A protein surface that mixes charged side chains with small greasy patches poses an awkward chemical problem. A binder has to cover the greasy parts while offering the charges something in exchange for the water they lose. The site here, on a CatB-related O-acetyltransferase from Nitrospira sp., was of this kind: a helix bearing glutamates, glutamine, alanines and isoleucine, next to a proline-containing loop and a tyrosine on a strand.

The target sequence was: MYIEEGLIAGDYVYIGPYSQLSPQVHIGHYSSLSAHVAVVGRDHYCDTPGTPIVFSGRPPSCVTRIGADVLVGHGAILLRGITIGNGAIVGAGAVVTKDVPPYAIVGGVPARVLRYRFNEQEHAIHEAMLAEPTRRGTHPGRPR

The starting binder was an antibody Fv: VH: EVQLQQSGTVLARPGASVKMSCEASGYTYDHVSIHWVKQRPGQGLEWIGAIDLEDGKTSYIQKFKGKAKLTAVTSTTSVYMELSSLTNEDSAVYYCTLREHLTGYTYWGQGTLVTVSA VL: EIVLTQSPVTLSVTPGDSVSLSCRASRDIGLLLHWFQQTSHESPRLLIKYAKVRISGIPSRFSGSGSGTDFTLSINSVETEDFGMYFCQQSDDKVHTFGGGTKLEIK

Computed backbone of the complex, before any changes:
């Protein structure tokens, strides 16, 4: 596991082994990153004609935001600086280059929305739960 | 940041029609709708209708069916409401609002004042 | 069409009092009820979504409760900036009706 500076994690956050997180990753309550998840990219400007990437300077530090109750699947790659909305699910091996809407299930390379978790009443129930103080549940344990 | 900019004050005569605009910016495009709300002076809020920006479907409260018509321009984020057969009862402020379906957030425009007088 | 009945129509209070505003729906709408504030100057603003979820930036003296048909907006220790109109709205139908409103006014 390789976690750089500025990690802020909520309650009951899990970060799987061999995951690699760039600086300034914020993770909301209940969220799980599976094994081999990477938050990477945005290391250099690359839009100056006549200037090699290595000499183009670095963008300002940016925050990668992962909401509450997010599941990031095994081997997923997240572009630094994106926002993953509350309740989203990132499929295994997905390459996420853009913000993910709340409660979206995304997959593929590049990742796209496949469907949503809930209908409107179910969204309301889940949003109300997320607004409450965090509470312990029964963790299922590691797969065998 | 979500912002809604509405068109300016309208002075109209009875029997005429008026078309007002609402331009939305700063929102996540996928799952939003624009809703219109009427408020007469000193009175409460009255929901008129909505247009879903994803699929263009409209819905109206029965009182405004045939009275209000909502349209959207697919190449921009502009929504229009046309009110027909104006009477003094139509003198009000008309708000547009943007509702985010996935999160339940609602944002309000500044309102358009419509005054109908002979 | 879903009817929302707000009560009382008017509340006259002094700053520092705590109040409760009622909204009753004509049928079960689950949690799909939202509260808006309109002070003397302009567009309403969202206070509470989904019956209970306070919007970021809204003071903690505001809270929402209820589900189904009966909903309450509570204001603990009213401040002078809180006077104005309060509306509930439901989103359980394609037609998103409002309640008639409650006016919160100084004494």
């Amino acid at each position: 596991m390789y976690i750089e500076e500025g990690l802020i994690a909520g309650d009951y956050v899990y970060i799987g082994p061999y995951s690699q997180l760039s600086p300034q990753v914020h993770i909301g309550h209940y969220s799980s990153l599976s094994a081999h998840v990477a938050v990477v990219g945005r290391d250099h400007y690359c839009d100056t004609p006549g200037t090699p990437i290595v000499f183009s300077g670095r963008p300002p530090s940016c925050v990668t935001r992962i909401g509450a109750d997010v599941l990031v699947g095994h081997g997923a790659i997240l572009l630094r600086g994106i926002t993953i909305g509350n309740g989203a699910i990132v499929g295994a091996g997905a390459v996420v280059t853009k913000d993910v809407p709340p409660y979206a299930i995304v997959g593929g390379v590049p990742a796209r929305v496949l469907r949503y978790r809930f209908n409107e009443q179910e969204h309301a129930i889940h949003e109300a739960m997320l607004a409450e103080p965090t509470r312990r549940g029964t963790h299922p344990g590691r797969p065998r | 940041e979500v912002q809604l900019q509405q068109s300016g004050t309208v002075l109209a005569r009875p029997g005429a029609s008026v078309k007002m605009s609402c331009e939305a910016s700063g929102y996540t495009y996928d799952h939003v709708s624009i809703h219109w709300v009427k408020q007469r002076p000193g009175q409460g809020l009255e929901w008129i209708g909505a247009i879903d920006l994803e699929d263009g479907k409209t819905s109206y409260i029965q009182k405004f069916k045939g009275k209000a018509k909502l349209t959207a321009v697919t190449s921009t984020t502009s929504v229009y409401m046309e009110l027909s057969s104006l009477t003094n009862e139509d003198s009000a402020v008309y708000y547009c609002t943007l509702r985010e379906h996935l999160t339940g957030y609602t944002y309000w425009g500044q309102g358009t004042l419509v005054t109908v007088s002979a | 069409e879903i009817v929302l009945t707000q009560s009382p129509v008017t509340l006259s209070v002094t700053p520092g009092d705590s109040v409760s505003l009622s909204c009753r729906a004509s049928r079960d709408i689950g949690l799909l009820l939202h509260w808006f504030q309109q002070t003397s100057h302009e567009s309403p603003r969202l206070l509470i979504k989904y019956a209970k979820v306070r919007i970021s930036g809204i003071p903690s003296r505001f809270s929402g409760s209820g589900s189904g048909t009966d909903f309450t907006l509570s204001i603990n220790s009213v401040e002078t900036e809180d006077f104005g109109m309060y509306f509930c709205q439901q989103s359980d139908d394609k037609v998103h009706t409002f309640g008639g409103g409650t006016k919160l006014e100084i004494k």

Residues are numbered sequentially along each chain, not by an antibody convention. Antibody residues carry the label VH or VL, and unlabelled ones belong to the target. A script chose the mutations, and each was made on the best design so far, the working design, and compared with it. All structures and shifts in binding came from computation, not experiment.

In the starting model, VL lay along the target helix, with VL Leu31, VL Leu32, VL Tyr50 and VL Val53 resting against it. VH Arg99 formed a salt bridge with Glu120, and VL Lys49 formed another with Glu127. Beside the helix, VH Leu102 met Tyr116 and VH Thr103 met Pro102.

The first round tried VL L31T, which was predicted to destabilize the complex severely. The leucine, in CDR-L1, had covered Ala124 and Ile125, a nonpolar patch on the helix. With threonine, the antibody could not be placed reliably, so there were no new contacts to read. A shorter, more polar side chain probably could not cover that patch.

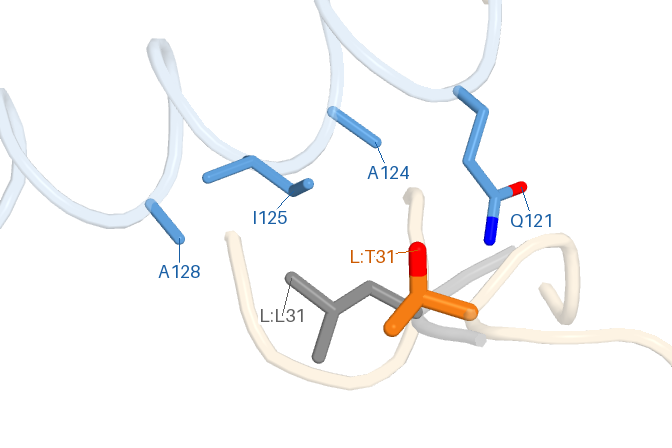
VL L31T is shown near target Gln121, Ala124, Ile125 and Ala128, with the old side chain in gray, the new one in orange and target residues in blue. Here and below, any dashes link polar atoms that lie close in one sampled model; only those that persist from model to model count as bonds in the text.

Next came VL S91V, in CDR-L3, and predicted stability stayed about the same. The serine hydroxyl had hydrogen-bonded to Glu120, which valine only grazed. However, VL Tyr50 now hydrogen-bonded to that glutamate and VH Leu102 settled against it, perhaps making up the loss. Farther along, VL Tyr50 let go of Glu127 and VL Val53 of Ala131. The serine was kept.

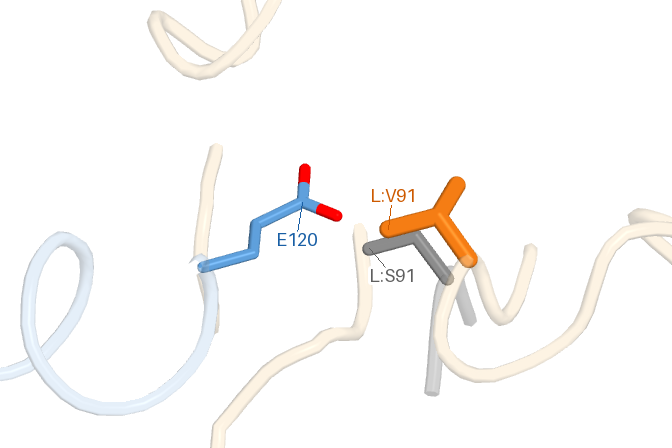
VL S91V is shown beside target Glu120.

VL G30Q, in CDR-L1, was predicted to destabilize the complex. Glutamine lay against Gln121, which glycine had hardly reached, and VH gained contacts with Tyr116 and Asn119. VL Tyr50 and VL Val53 again lost Glu127 and Ala131, but those losses had been tolerated in the previous round, so the contacts gave no clear explanation. The loop may have benefited from the backbone freedom of glycine, which stayed.

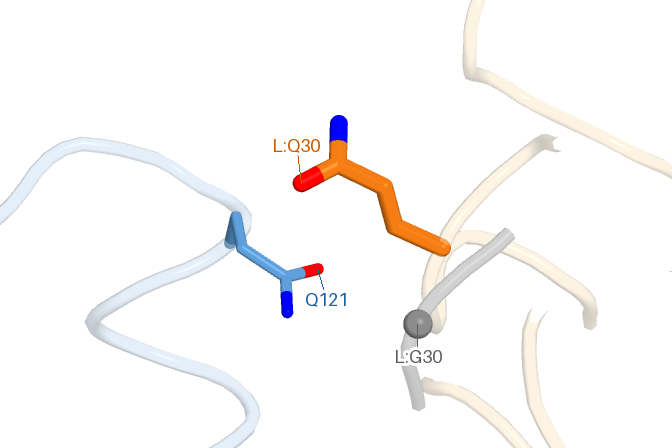
VL G30Q is shown beside target Gln121.

In CDR-H3, VH H101Q left the predicted stability essentially unchanged. Histidine had brushed Glu120 and His123, while glutamine brushed only Glu120. Contacts appeared elsewhere, including VH Thr103 against His123 and a hydrogen bond from VL Tyr50 to Glu120, but they brought no net benefit, and the mutation was dropped.

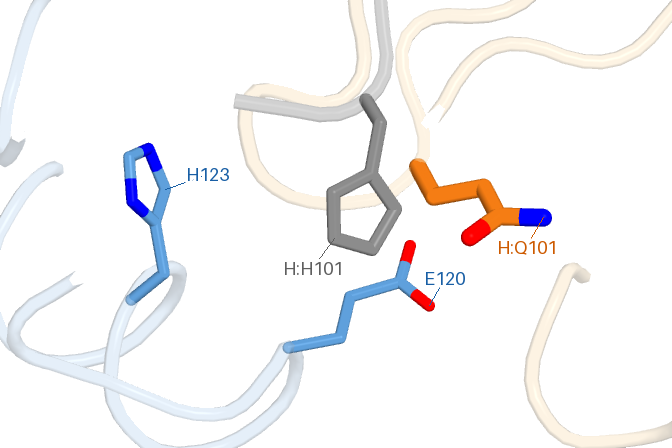
VH H101Q is shown with target Glu120 and His123.

VH H101L, at the same position, was predicted neither to stabilize nor to destabilize the complex appreciably. Leucine gave up the histidine's faint contacts and found no lasting partner. Apparently this position had no greasy surface within easy reach. The starting sequence remained the working design.

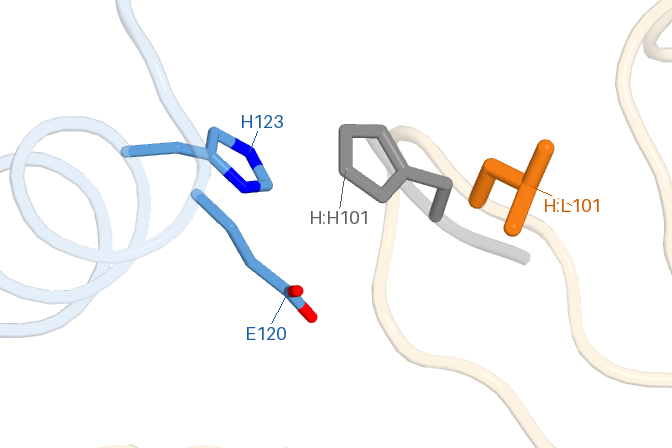
VH H101L is shown with target Glu120 and His123.

One residue earlier in the loop, VH E100D was predicted to stabilize the complex. Neither acid made steady contact with the target, but nearby VH Leu102 now rested on Pro102. Aspartate keeps the charge while being one methylene shorter, so the benefit may have come from a small adjustment in how CDR-H3 sat. The mutation entered the working design.

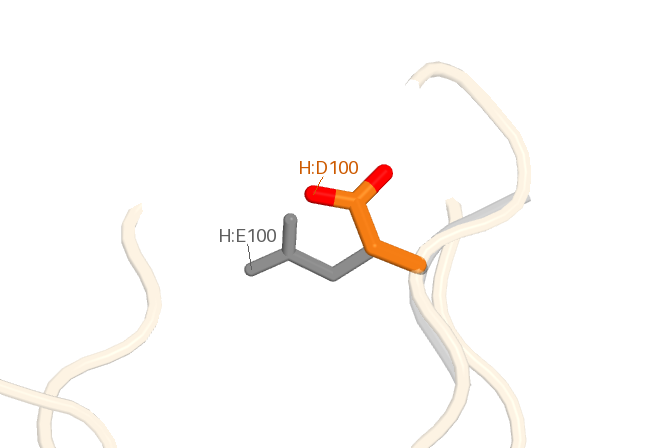
VH E100D is shown with no target residue near enough to draw.

With VL D92F, in CDR-L3, the prediction was a destabilized complex. The aspartate had hydrogen-bonded to Gln121, whereas phenylalanine made no lasting contact. The backbone hydrogen bond from VL Ile29 to Gln121 also disappeared, although VH Leu102 gained a backbone bond to His123. The amide of Gln121 likely needed polar partners, a role that a phenyl ring fills poorly. The aspartate was retained.

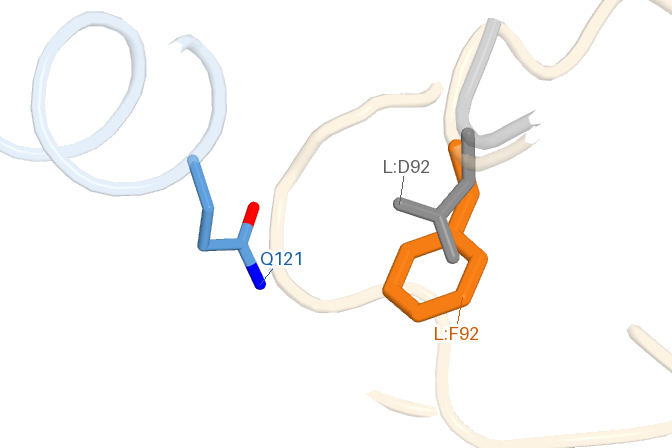
VL D92F is shown beside target Gln121.

The following round made VH S33D in CDR-H1, and it too was predicted to destabilize the complex. Neither residue touched the target consistently, and the only change, that same bond from VH Leu102 to His123, did not explain the result. An added negative charge may have been unwelcome near an acidic site, or within the antibody itself. It was not carried forward.

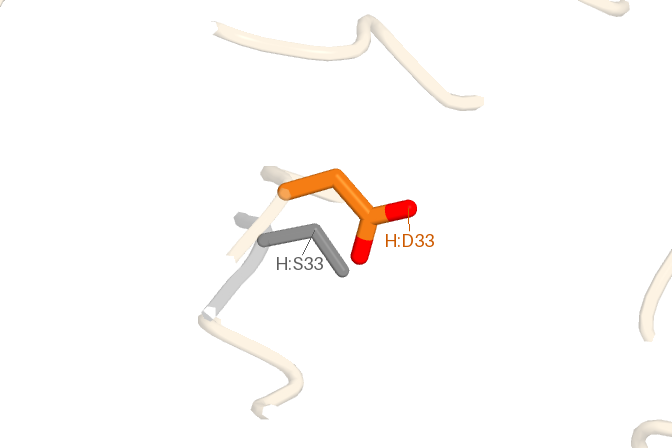
VH S33D is shown with no target residue within drawing range.

VH Y29W, also in CDR-H1, made little difference to predicted stability. In the working design, tyrosine lay across Val100, Pro101 and Pro102 and hydrogen-bonded to the Val100 backbone. Tryptophan lost that bond but extended its coverage to Asp99. Elsewhere, VH Leu102 and VL Tyr50 picked up His123 while VH Thr103 left Pro102. Aromatic rings suit proline surfaces, and the exchanges seemed to cancel, so tyrosine stayed.

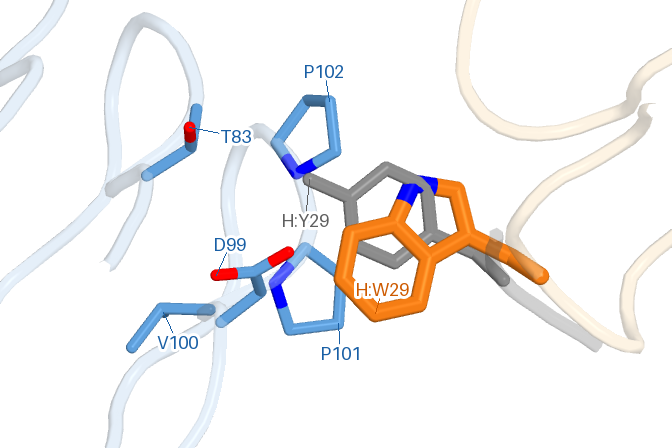
VH Y29W is shown with target Asp99, Val100, Pro101 and Pro102.

Back in CDR-H3, VH H101K was predicted to stabilize the complex. Lysine only skimmed His123, just as histidine had, so direct contacts did not account for the gain. Since uncharged glutamine and leucine had made no difference here, albeit before VH E100D, positive charge was a plausible cause. It could have attracted the acidic helix from a distance or balanced neighbouring VH Asp100. The working design now carried VH E100D and VH H101K.

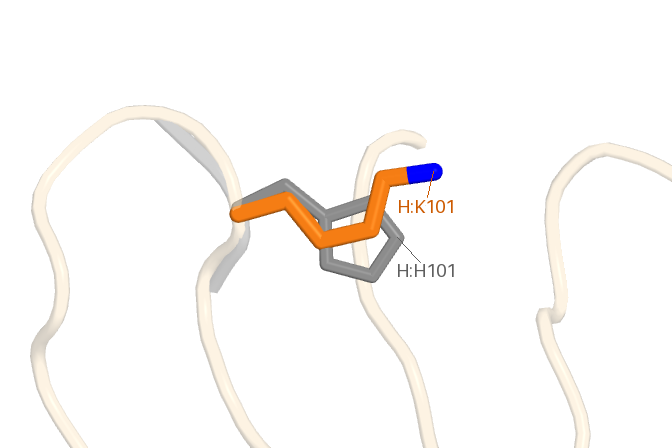
VH H101K is shown with no target residue close enough to include.

VL Y50N, in CDR-L2, was predicted to destabilize the complex greatly. The tyrosine had spanned Ala124 and Glu127, but asparagine reached only Ala124, and VL Val53 came away from both Ala128 and Ala131. A broad ring can cover an alanine methyl group and the carbon stem of a glutamate at once, and it probably helped seat this loop on the helix. Tyrosine was kept.

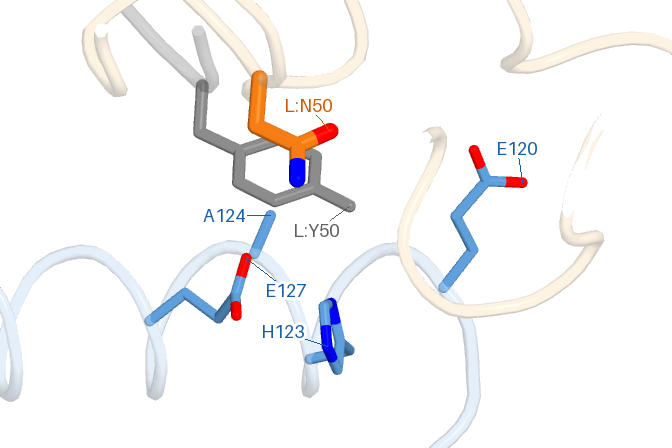
VL Y50N is shown with target Glu120, His123, Ala124 and Glu127.

The next mutation was VL L31F, for which the predicted destabilization was also large. In the working design, leucine covered Ala124 and Ile125 and made a backbone hydrogen bond to Gln121. Phenylalanine kept only the Ile125 contact and was discarded. Taken with the threonine result, this suggested that being hydrophobic was not enough: the patch favored the particular size and shape of leucine.

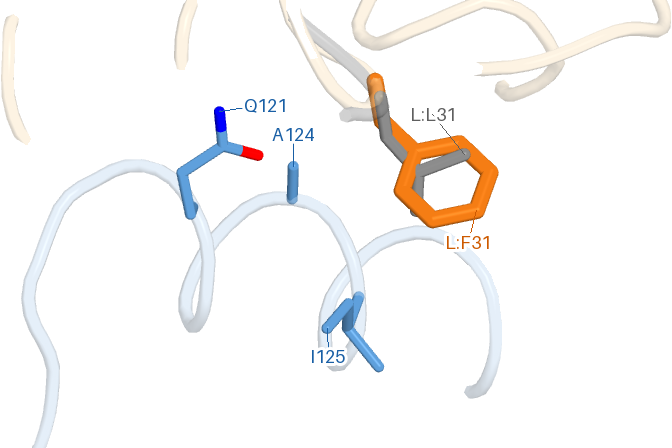
VL L31F is shown with target Gln121, Ala124 and Ile125.

In CDR-H1, VH H31Q was predicted to stabilize the complex. Histidine had leaned against Tyr116, and glutamine preserved that contact while adding a hydrogen bond to the same residue. Its flexible side chain ends in an amide that can donate or accept, which probably let it find a geometry unavailable to the ring. It joined VH E100D and VH H101K in the working design.

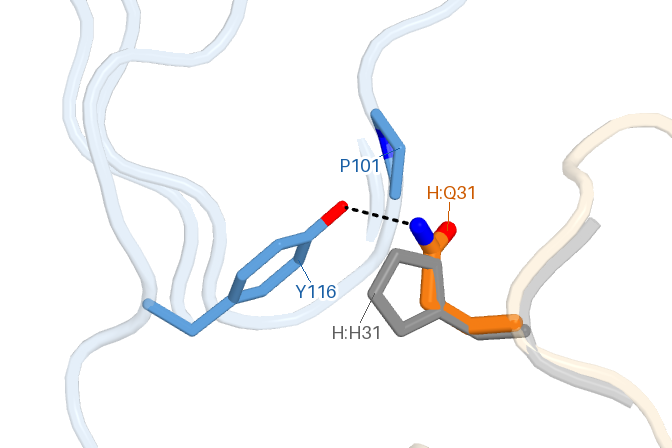
VH H31Q is shown with target Pro101 and Tyr116.

VH R99G, in CDR-H3, was predicted to destabilize the complex strongly. Removing the arginine side chain erased the salt bridge to Glu120, and VH Thr103 also lost its contact with Pro102. Glycine offered the carboxylate nothing in return and may have loosened the loop as well. The arginine remained.

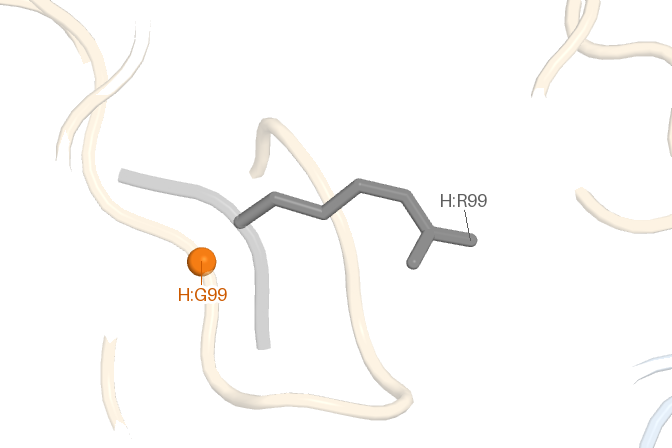
VH R99G is shown with the earlier binder superimposed on the new pose and no target residue near enough to draw.

Then came VL I29E, in CDR-L1, with a sharply destabilized complex as the prediction. Isoleucine had hydrogen-bonded to Gln121 through its backbone. With glutamate, the antibody took up a different pose in which this residue merely grazed Arg112. A hydrophobic side chain at this point in CDR-L1 commonly faces inward and supports the loop, so a charge may have disturbed the backbone that met Gln121. The mutation was set aside.

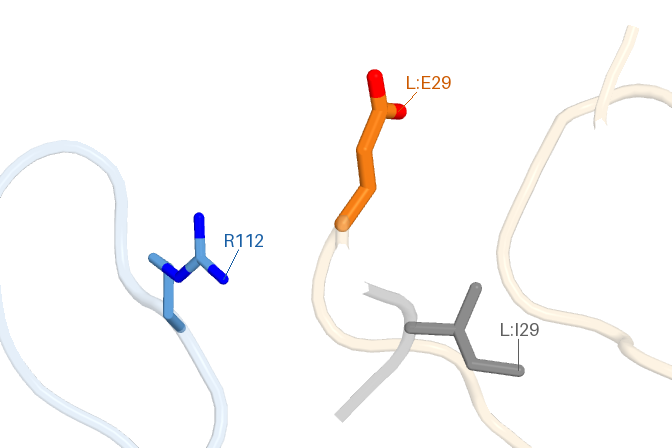
VL I29E is shown near target Arg112, with the earlier binder superimposed on the new pose.

The best design overall therefore carried VH H31Q, VH E100D and VH H101K, with VL unchanged. Together these mutations were predicted to stabilize the complex greatly relative to the start, and the interface was modelled with confidence.

Its sequence was: VH: EVQLQQSGTVLARPGASVKMSCEASGYTYDQVSIHWVKQRPGQGLEWIGAIDLEDGKTSYIQKFKGKAKLTAVTSTTSVYMELSSLTNEDSAVYYCTLRDKLTGYTYWGQGTLVTVSA VL: EIVLTQSPVTLSVTPGDSVSLSCRASRDIGLLLHWFQQTSHESPRLLIKYAKVRISGIPSRFSGSGSGTDFTLSINSVETEDFGMYFCQQSDDKVHTFGGGTKLEIK

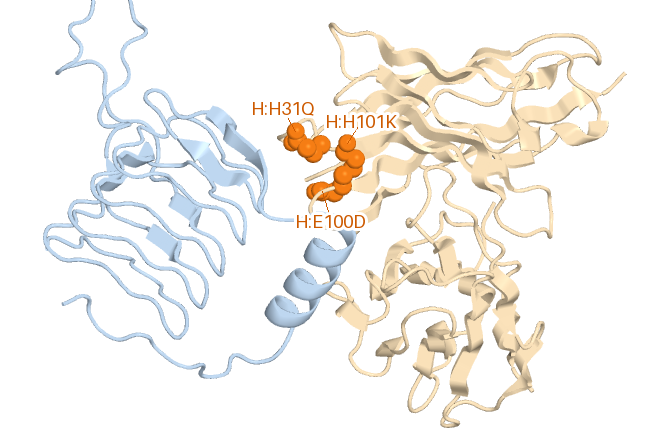
The whole final complex is shown with the target in pale blue, the antibody in pale orange and the side chains that differ from the start as orange spheres.

What the predictions favored against this target was a close fit along the helix, with partners for its polar groups. The fit came from a leucine at VL 31 over Ala124 and Ile125 and a broad aromatic ring at VL 50 over Ala124 and Glu127, with VL Lys52 and VL Val53 continuing to Ala128. The acids were met by positive side chains, VH Arg99 at Glu120 and VL Lys49 at Glu127, though the latter was never varied. Gln121 was held by VL Asp92 and the CDR-L1 backbone, whereas the hydrogen bond from VL Ser91 to Glu120 appeared replaceable.

Beside the helix, the models accepted either tyrosine or tryptophan at VH 29 against the prolines and favored a hydrogen-bonding glutamine at VH 31 against Tyr116. They also preferred aspartate at VH 100 and lysine at VH 101, although these made little or no direct contact. The changes to avoid, by these predictions, were shrinking or enlarging VL Leu31, cutting back VL Tyr50 or VH Arg99, replacing VL Asp92 with a greasy ring, adding a long side chain at VL Gly30, and placing an acid at VL 29 or VH 33.